Designing a minibinder against the HscB co-chaperone homolog from Cellvibrionales

The chemical problem here is a mixed surface. The target offers a greasy strip along a helix, acidic side chains further along, and a loop with both polar and aromatic residues beside it. A binder has to bury nonpolar side chains against the strip and place positive charge near the acids, without putting the wrong group in either place. The target is a homolog of HscB, a co-chaperone that works in iron-sulfur cluster assembly, and the sequence used may be only one domain of it.

Every structure and every outcome below was computed; these are predicted changes in binding, and nobody has measured them.

Target sequence: MINSKSYFAIFSLEIDWNVDLLLLRSRYLNLQKQFHPDKFSMKSTLEKRLAMQTASVINDAYDTLASPLKRAKYLLDLRGYDAQQEKYTSCDGLFLMEQIELREELEMIEGQNQNQNPYQDLSKRLGSLSTKIRHRYESLLNDFSESYAKGLLDNSFSVLAKMQFFAKLLDQVKDLESRLIISD

Starting binder, a 72-residue minibinder: DDEEAREEEIEALLEELRGELVAYLKKRGQVSPARVERLIRIVRDLLPGSDPYWTIQFLRSLIELFREKRAQ

Folding the sequences together gives this model.
């Protein structure tokens, strides 16, 4: 049963970009209670192995559908696109310059933190940069939503590539934010 | 072999890009060795990870981008 047609089917959801995250989480937690390895402690070795495999699939499906980036990749994989390739981005020059400029600003903030007493100006610069990056990422999520709803899958694939660049950048920002907060 | 030749081509393209970045930044009055090295590190981090063909195309696109901007 868990080896069904899609991750969406595991949670009795329709294949769609839009996911009710509260419903998804509720169904995930319920399935985890049913297939938790502790429920199978008195079962055969085969039954324990199957339960562990089932729990692993449920976790992978949840992690994929709960993350907008992973959900987008998965949806396009279902439609026959090779969503695992990063270099296929047909990024225009403006996008590439934006990425370079944002990443340079992040590196300068990190370098100034090392060379001077960190103070409120660095925190404000990072907060401003983080807000800008998050807004750009949210804009890309909206672009994906629109193009996917219209069935413009080539456009959706191009937007996904840009989403991947910003998701990676957001991880770097969050990491630096954590270090500056701890230092304060 | 083909893998070694592609690695050499990628490094040659990175050196070509370095030259274009120097020329671009110099025209704008913003060149410094530290900034050029920072931008090259950023480009290396942006490279497509696993396919040399797409890495080469990405670098060629960046080189043309900076050539266009310098000419303007």
């Amino acid at each position: 049963m868990i080896n069904s047609k899609s991750y969406f089917a595991i949670f009795s959801l329709e294949i769609d970009w839009n996911v009710d995250l509260l419903l998804l989480r509720s169904r995930y937690l319920n399935l985890q209670k049913q297939f938790h390895p502790d429920k199978f402690s008195m079962k055969s070795t085969l039954e324990k192995r199957l339960a562990m495999q089932t729990a692993s699939v449920i976790n992978d499906a949840y992690d994929t559908l709960a993350s907008p980036l992973k959900r987008a990749k998965y949806l396009l994989d279902l439609r026959g696109y090779d969503a695992q390739q990063e270099k296929y981005t047909s990024c225009d020059g403006l996008f590439l310059m934006e990425q370079i400029e944002l990443r340079e600003e992040l590196e300068m903030i990190e370098g100034q933190n090392q060379n001077q007493n960190p103070y409120q100006d660095l925190s404000k610069r990072l907060g401003s940069l983080s807000t800008k990056i998050r807004h750009r990422y949210e804009s890309l999520l909206n672009d994906f939503s629109e193009s996917y709803a219209k069935g413009l899958l080539d456009n959706s694939f191009s937007v996904l590539a840009k989403m991947q660049f910003f998701a990676k950048l957001l991880d770097q920002v969050k990491d630096l934010e954590s270090r500056l907060i701890i230092s304060d | 072999d083909d893998e070694e030749a592609r690695e050499e081509e990628i490094e040659a393209l990175l050196e070509e890009l370095r030259g274009e970045l120097v020329a671009y930044l110099k025209k704008r009055g913003q060149v410094s060795p530290a900034r050029v090295e920072r931008l090259i590190r950023i480009v290396r981090d942006l490279l497509p990870g696993s396919d040399p063909y797409w890495t080469i195309q990405f670098l060629r696109s960046l080189i043309e981008l900076f050539r266009e901007k310098r000419a303007q």

On the target, the greasy strip includes L94, L96, M97 and I100, with F165 close by. R103, E104 and E107 supply the charged part, and K87 to C91 form the loop. The starting binder used two helices against this surface. On helix 2, R35 and R38 formed salt bridges with target E104, R41 formed one with target E107, and I42 and L46 supplied nonpolar contacts. On helix 3, W54 lay against target K87, while F58, L62, L65, F66 and K69 lined the greasy strip. Each round below tried one edit on the incumbent, meaning the best design so far.

1. The first edit was D51S, and it was predicted to be harmless: it ranked about level with the starting design, which stayed the incumbent. D51 sits in the loop between helices 2 and 3 and had no steady contact with the target. S51 had none either. Swapping an acid for a small polar residue probably mattered little because the position does not take part directly in the interface. Nearby, W54 picked up a contact with target T89, and further away F66 lost its contact with target I100.

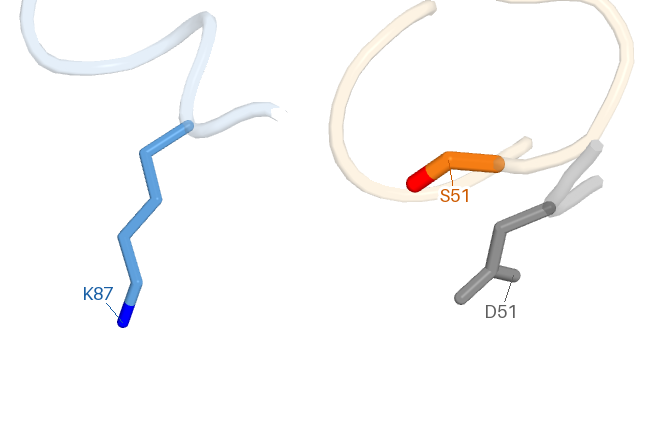
D51S in close-up, with the old side chain in gray, the new one in orange and target residue K87 in blue. Only one of the repeated predictions is pictured each time, with dashes for its possible hydrogen bonds; only those that persist from model to model count as bonds in the text.

2. Next came L46A, on helix 2, which was predicted to destabilize the complex by a large margin, so the incumbent was kept. L46 had nestled against target Q99, R103 and F165. A46 still met F165 and gained L96, but it lost Q99 and R103, and the whole binder shifted in its modelled pose. I42 gave up its contacts with target I100 and E104, and the salt bridge to E107 passed from R41 to R38. A likely reason is size: alanine is too small to fill the space leucine had occupied.

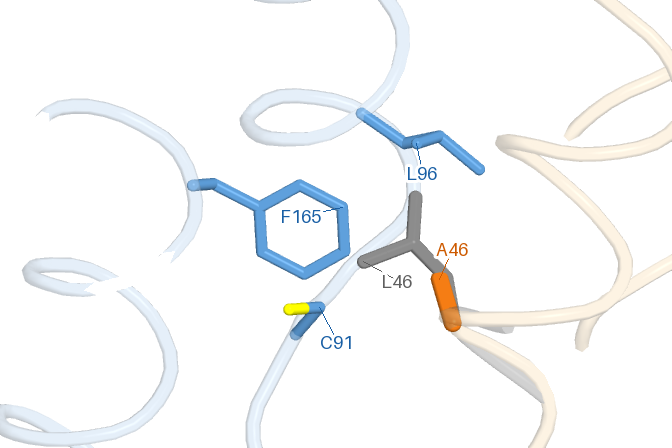
L46A in close-up, with the old binder laid onto the new pose and target residues C91, L96 and F165 drawn.

3. I42Q, also on helix 2, underperformed the incumbent badly in silico and was not carried forward. I42 had been one of the busiest residues in the interface, touching target I100, R103, E104 and E107. With Q42 the modelling did not settle on a trustworthy placement of the binder, so no new contacts can be read. The plain inference is that a polar amide is a poor replacement for a nonpolar side chain next to I100.

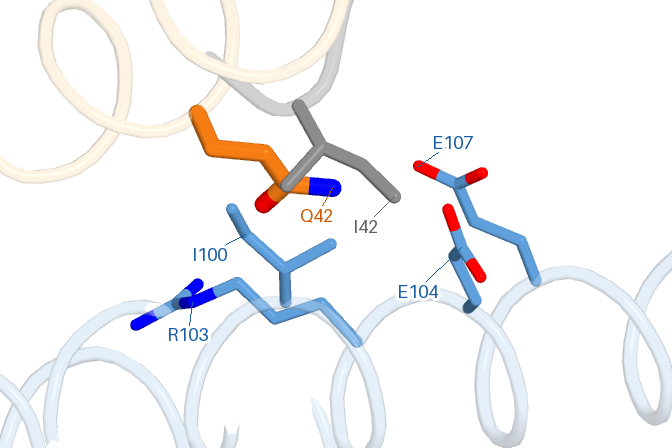
I42Q in close-up, with target residues I100, R103, E104 and E107 drawn.

4. With F66I, on helix 3, predicted affinity was about unchanged, and the incumbent stayed as it was. F66 had rested against target M97 and I100, whereas I66 kept no steady contact with the target. Neighboring L65 gained a contact with target L94, which may have made up for some of the loss. The result suggests that the phenylalanine contacts seen here were not essential to the predicted binding.

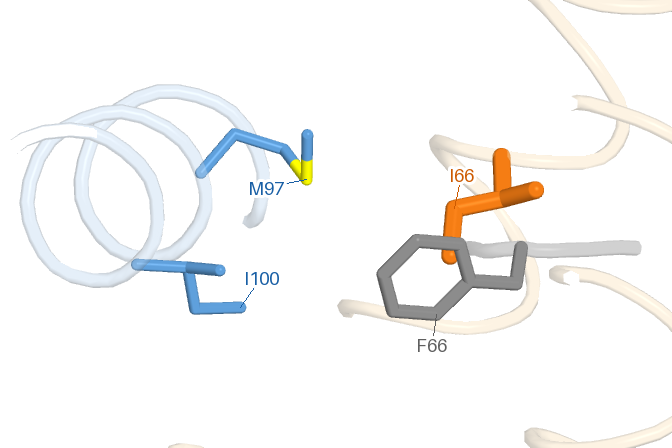
F66I in close-up, with target residues M97 and I100 drawn.

5. R41H, on helix 2, was computed to be neutral, near enough, and the incumbent did not change. R41 had made a salt bridge with target E107; H41 kept only a marginal contact with that residue. Losing the salt bridge without a clear penalty suggests that this charge pair contributed little on its own, at least in this model.

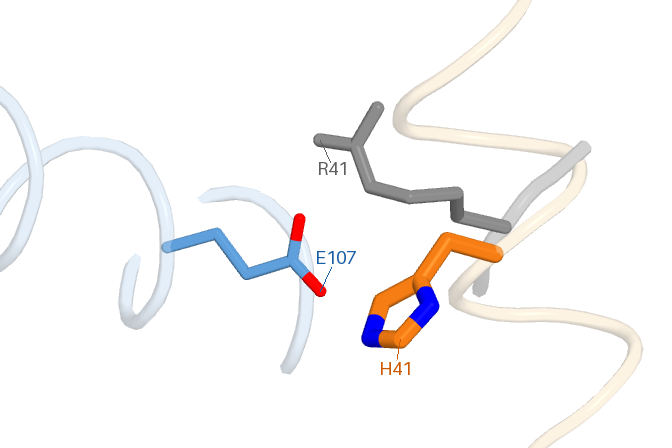
R41H in close-up, with target residue E107 drawn.

6. I42F returned to the helix 2 isoleucine and was predicted to be strongly harmful, leaving the incumbent in place. The original I42 contacts were those described in round 3: target I100, R103, E104 and E107. F42 is nonpolar too, yet again the model gave no dependable placement to read contacts from. Since phenylalanine is larger than isoleucine and has a flat ring, the likely problem is fit, which means greasiness alone does not satisfy this position.

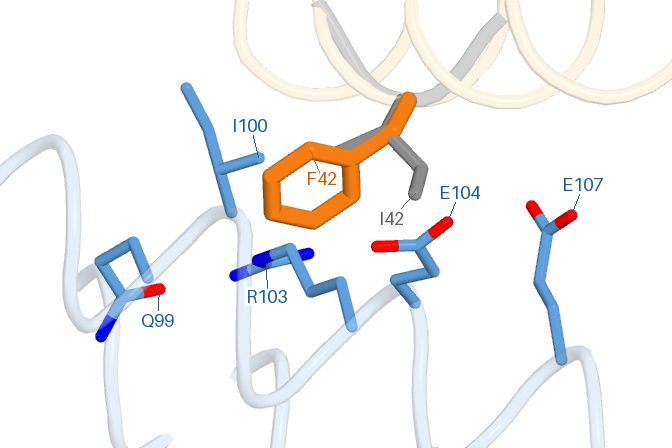
I42F in close-up, with the variant laid onto the earlier design's pose and target residues Q99, I100, R103, E104 and E107 drawn.

7. F66Y, on helix 3, outperformed the incumbent in silico and became the new incumbent. The old ring had touched target M97 and I100; Y66 kept M97 and lost I100. Elsewhere, Y24 on helix 1 gained a contact with M97 and L65 gained one with L94, while R38 lost its packing against E107. Tyrosine keeps the aromatic ring and adds a polar hydroxyl, which may suit this spot, but the contacts alone do not settle why the prediction improved.

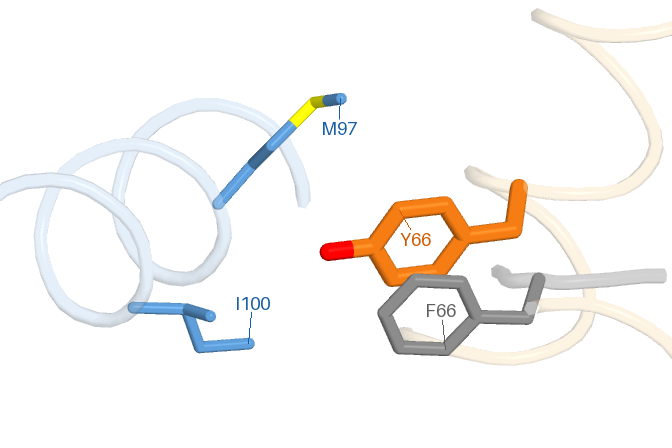
F66Y in close-up, with target residues M97 and I100 drawn.

8. I42T, tried on the Y66 design, was computed to be highly unfavorable, and the incumbent was retained. This time the pose could be read. T42 still touched target I100 and R103 but no longer reached E104 or E107. Y24 also lost M97, and R38 lost its packing against E104. Threonine is smaller and more polar than isoleucine, so it probably gives less nonpolar contact here.

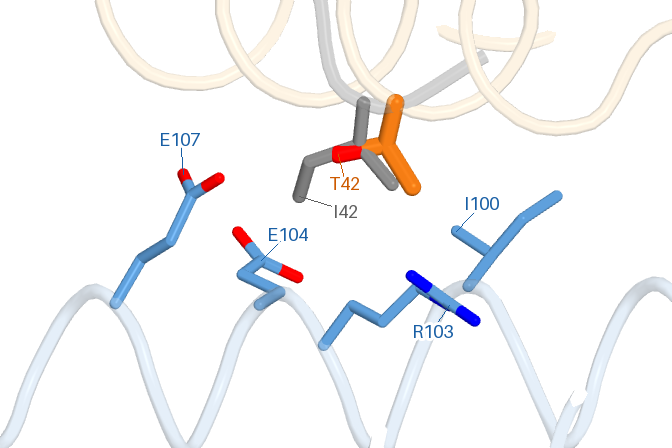
I42T in close-up, with target residues I100, R103, E104 and E107 drawn.

9. R35I, near the start of helix 2, brought a large drop in predicted affinity, and the incumbent was kept. R35 had held a salt bridge with target E104. With I35 the model offered no reliable pose, so what replaced that contact is unknown. The simplest inference is that a nonpolar side chain cannot answer the negative charge of E104 as arginine does.

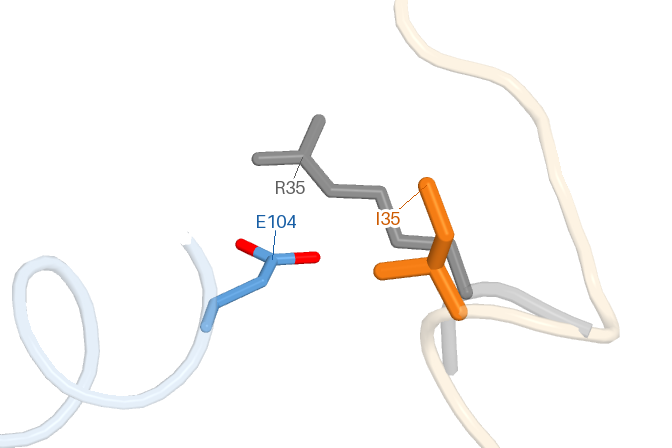
R35I in close-up, with the variant laid onto the earlier design's pose and target residue E104 drawn.

10. Y66R, at the helix 3 position changed in round 7, was predicted to destabilize the complex severely, so Y66 remained in the incumbent. Y66 had been in contact with target M97; R66 only grazed it. L62 gained a contact with M97, but Y24 lost its own. A charged side chain is a poor partner for nonpolar M97, which is the likely reason, given that neutral isoleucine had been tolerated here in the starting design.

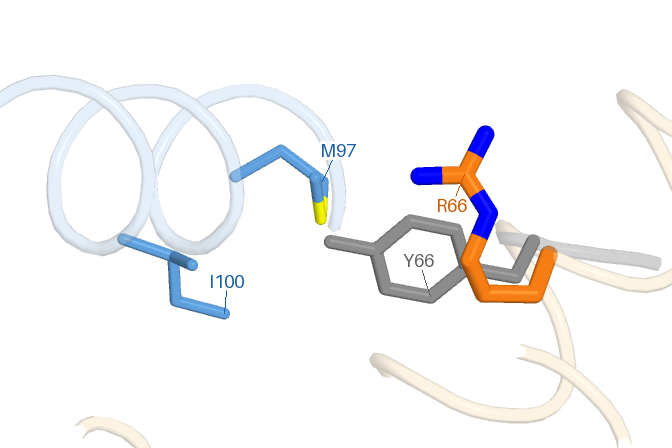
Y66R in close-up, with target residues M97 and I100 drawn.

11. L46W tested a larger side chain at the helix 2 leucine and was much worse than the incumbent by prediction, so it was dropped. In the Y66 design, L46 touched target Q99, I100, R103 and F165. W46 kept Q99 and F165 but lost I100 and R103, while V43 lost I100 and L65 lost L94. Tryptophan is probably too bulky for a place that leucine fills. Alongside the result for alanine, this points to a limit on size in both directions.

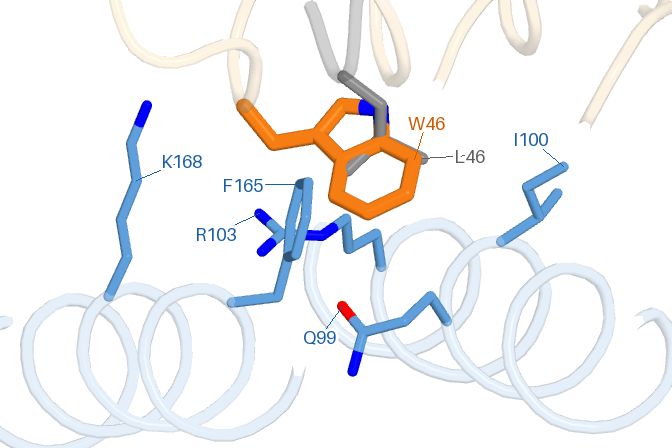
L46W in close-up, with target residues Q99, I100, R103, F165 and K168 drawn.

12. R41E, on helix 2, was predicted to be harmful, by a clear margin rather than an extreme one, and the incumbent stood. R41 had paired with target E107, and E41 made no steady contact with the target. Y24 lost M97, R38 lost its packing against E104, and F58 lost F165. Placing a negative charge near the negative E107 should be repulsive, which fits with histidine having been tolerated at the same position.

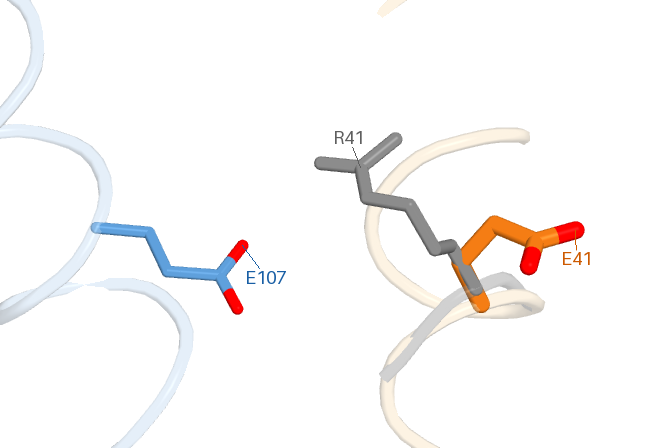
R41E in close-up, with target residue E107 drawn.

13. F58N, on helix 3, was computed to be favorable and became the new incumbent. F58 had been in contact with target Y88, L96 and F165, and N58 kept only L96. Meanwhile W54 exchanged a contact with K87 for one with S90. On paper the edit gave up aromatic contact, so the listed contacts do not explain the gain, and it is safer to leave the cause open.

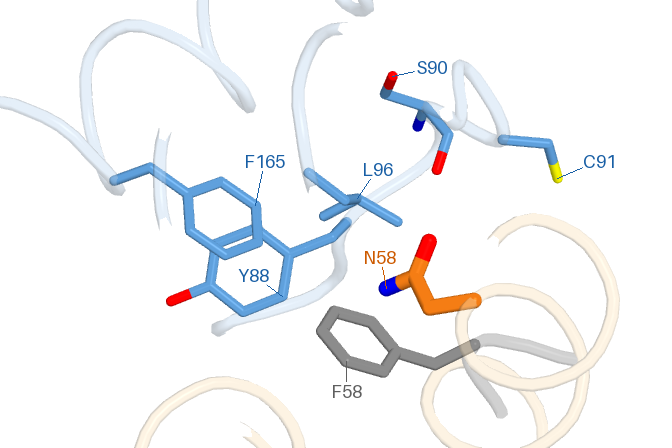
F58N in close-up, with target residues Y88, S90, C91, L96 and F165 drawn.

14. L65A, further along helix 3, left predicted affinity roughly where it was, and the incumbent kept L65. L65 had touched target G93, L94 and M97; A65 held on to G93 and M97 and lost only L94. Much of the contact survived the trim, which may be why the smaller side chain was tolerated.

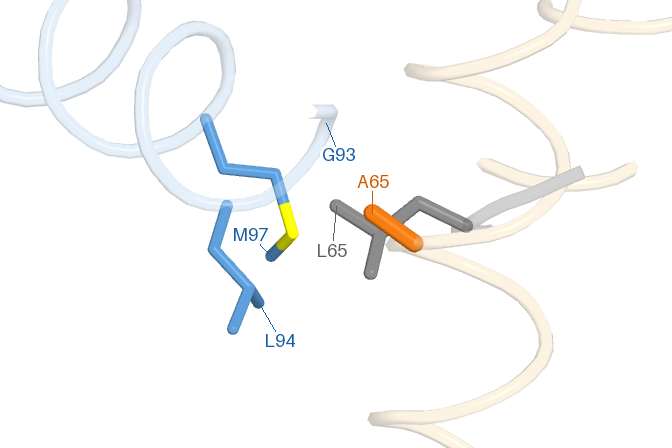
L65A in close-up, with target residues G93, L94 and M97 drawn.

15. Y53R, at the start of helix 3, was predicted to make little difference, and the incumbent was unchanged. Y53 had no steady contact with the target, while R53 gained one with target Y88. W54 rearranged next to it: its side chain hydrogen-bonded to the backbone of K87 and it touched K87 and F165, but it lost T89 and S90. These gains and losses may have roughly cancelled.

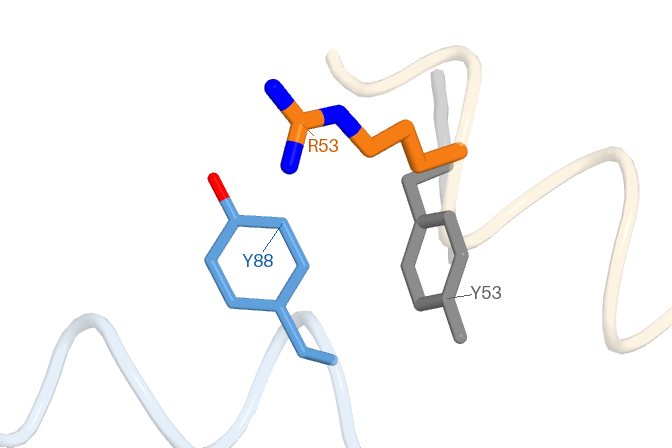
Y53R in close-up, with target residue Y88 drawn.

The best design overall was therefore the starting binder carrying F66Y/F58N. It is predicted to bind better than the start, with a confidently modelled interface.

Final binder: DDEEAREEEIEALLEELRGELVAYLKKRGQVSPARVERLIRIVRDLLPGSDPYWTIQNLRSLIELYREKRAQ

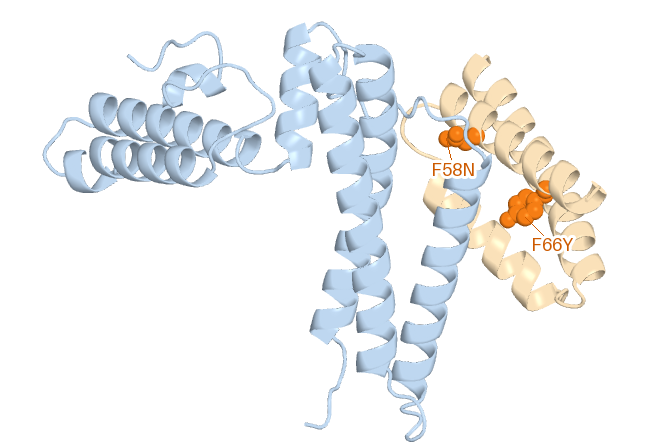
The whole final complex, with the target in pale blue, the binder in pale orange and the side chains that differ from the start shown as orange spheres.

What does this target want from a binder? The predictions favor a helix 2 that combines fitted nonpolar side chains with positive charge. Position 42 is the strictest: isoleucine meets I100, R103, E104 and E107, and glutamine, phenylalanine and threonine were all heavily penalized. Position 46 wants a side chain of about leucine's size, since both alanine and tryptophan did badly. Arginine at 35 is favored opposite E104, though only isoleucine was tried in its place. Position 41 is more forgiving: neutral or weakly basic histidine passed, but an acid facing E107 should be avoided.

On helix 3, position 66 favors tyrosine against M97 and should not carry arginine's charge. Isoleucine matched phenylalanine there, but it was never compared directly with tyrosine. Asparagine is preferred to phenylalanine at 58, for reasons the contacts do not show. Positions 65, 53 and 51 tolerated the one edit each received, so they look like places where changes are affordable. R38, L62 and W54 also touch the target in the final model, but they were never edited, so how much they matter remains untested.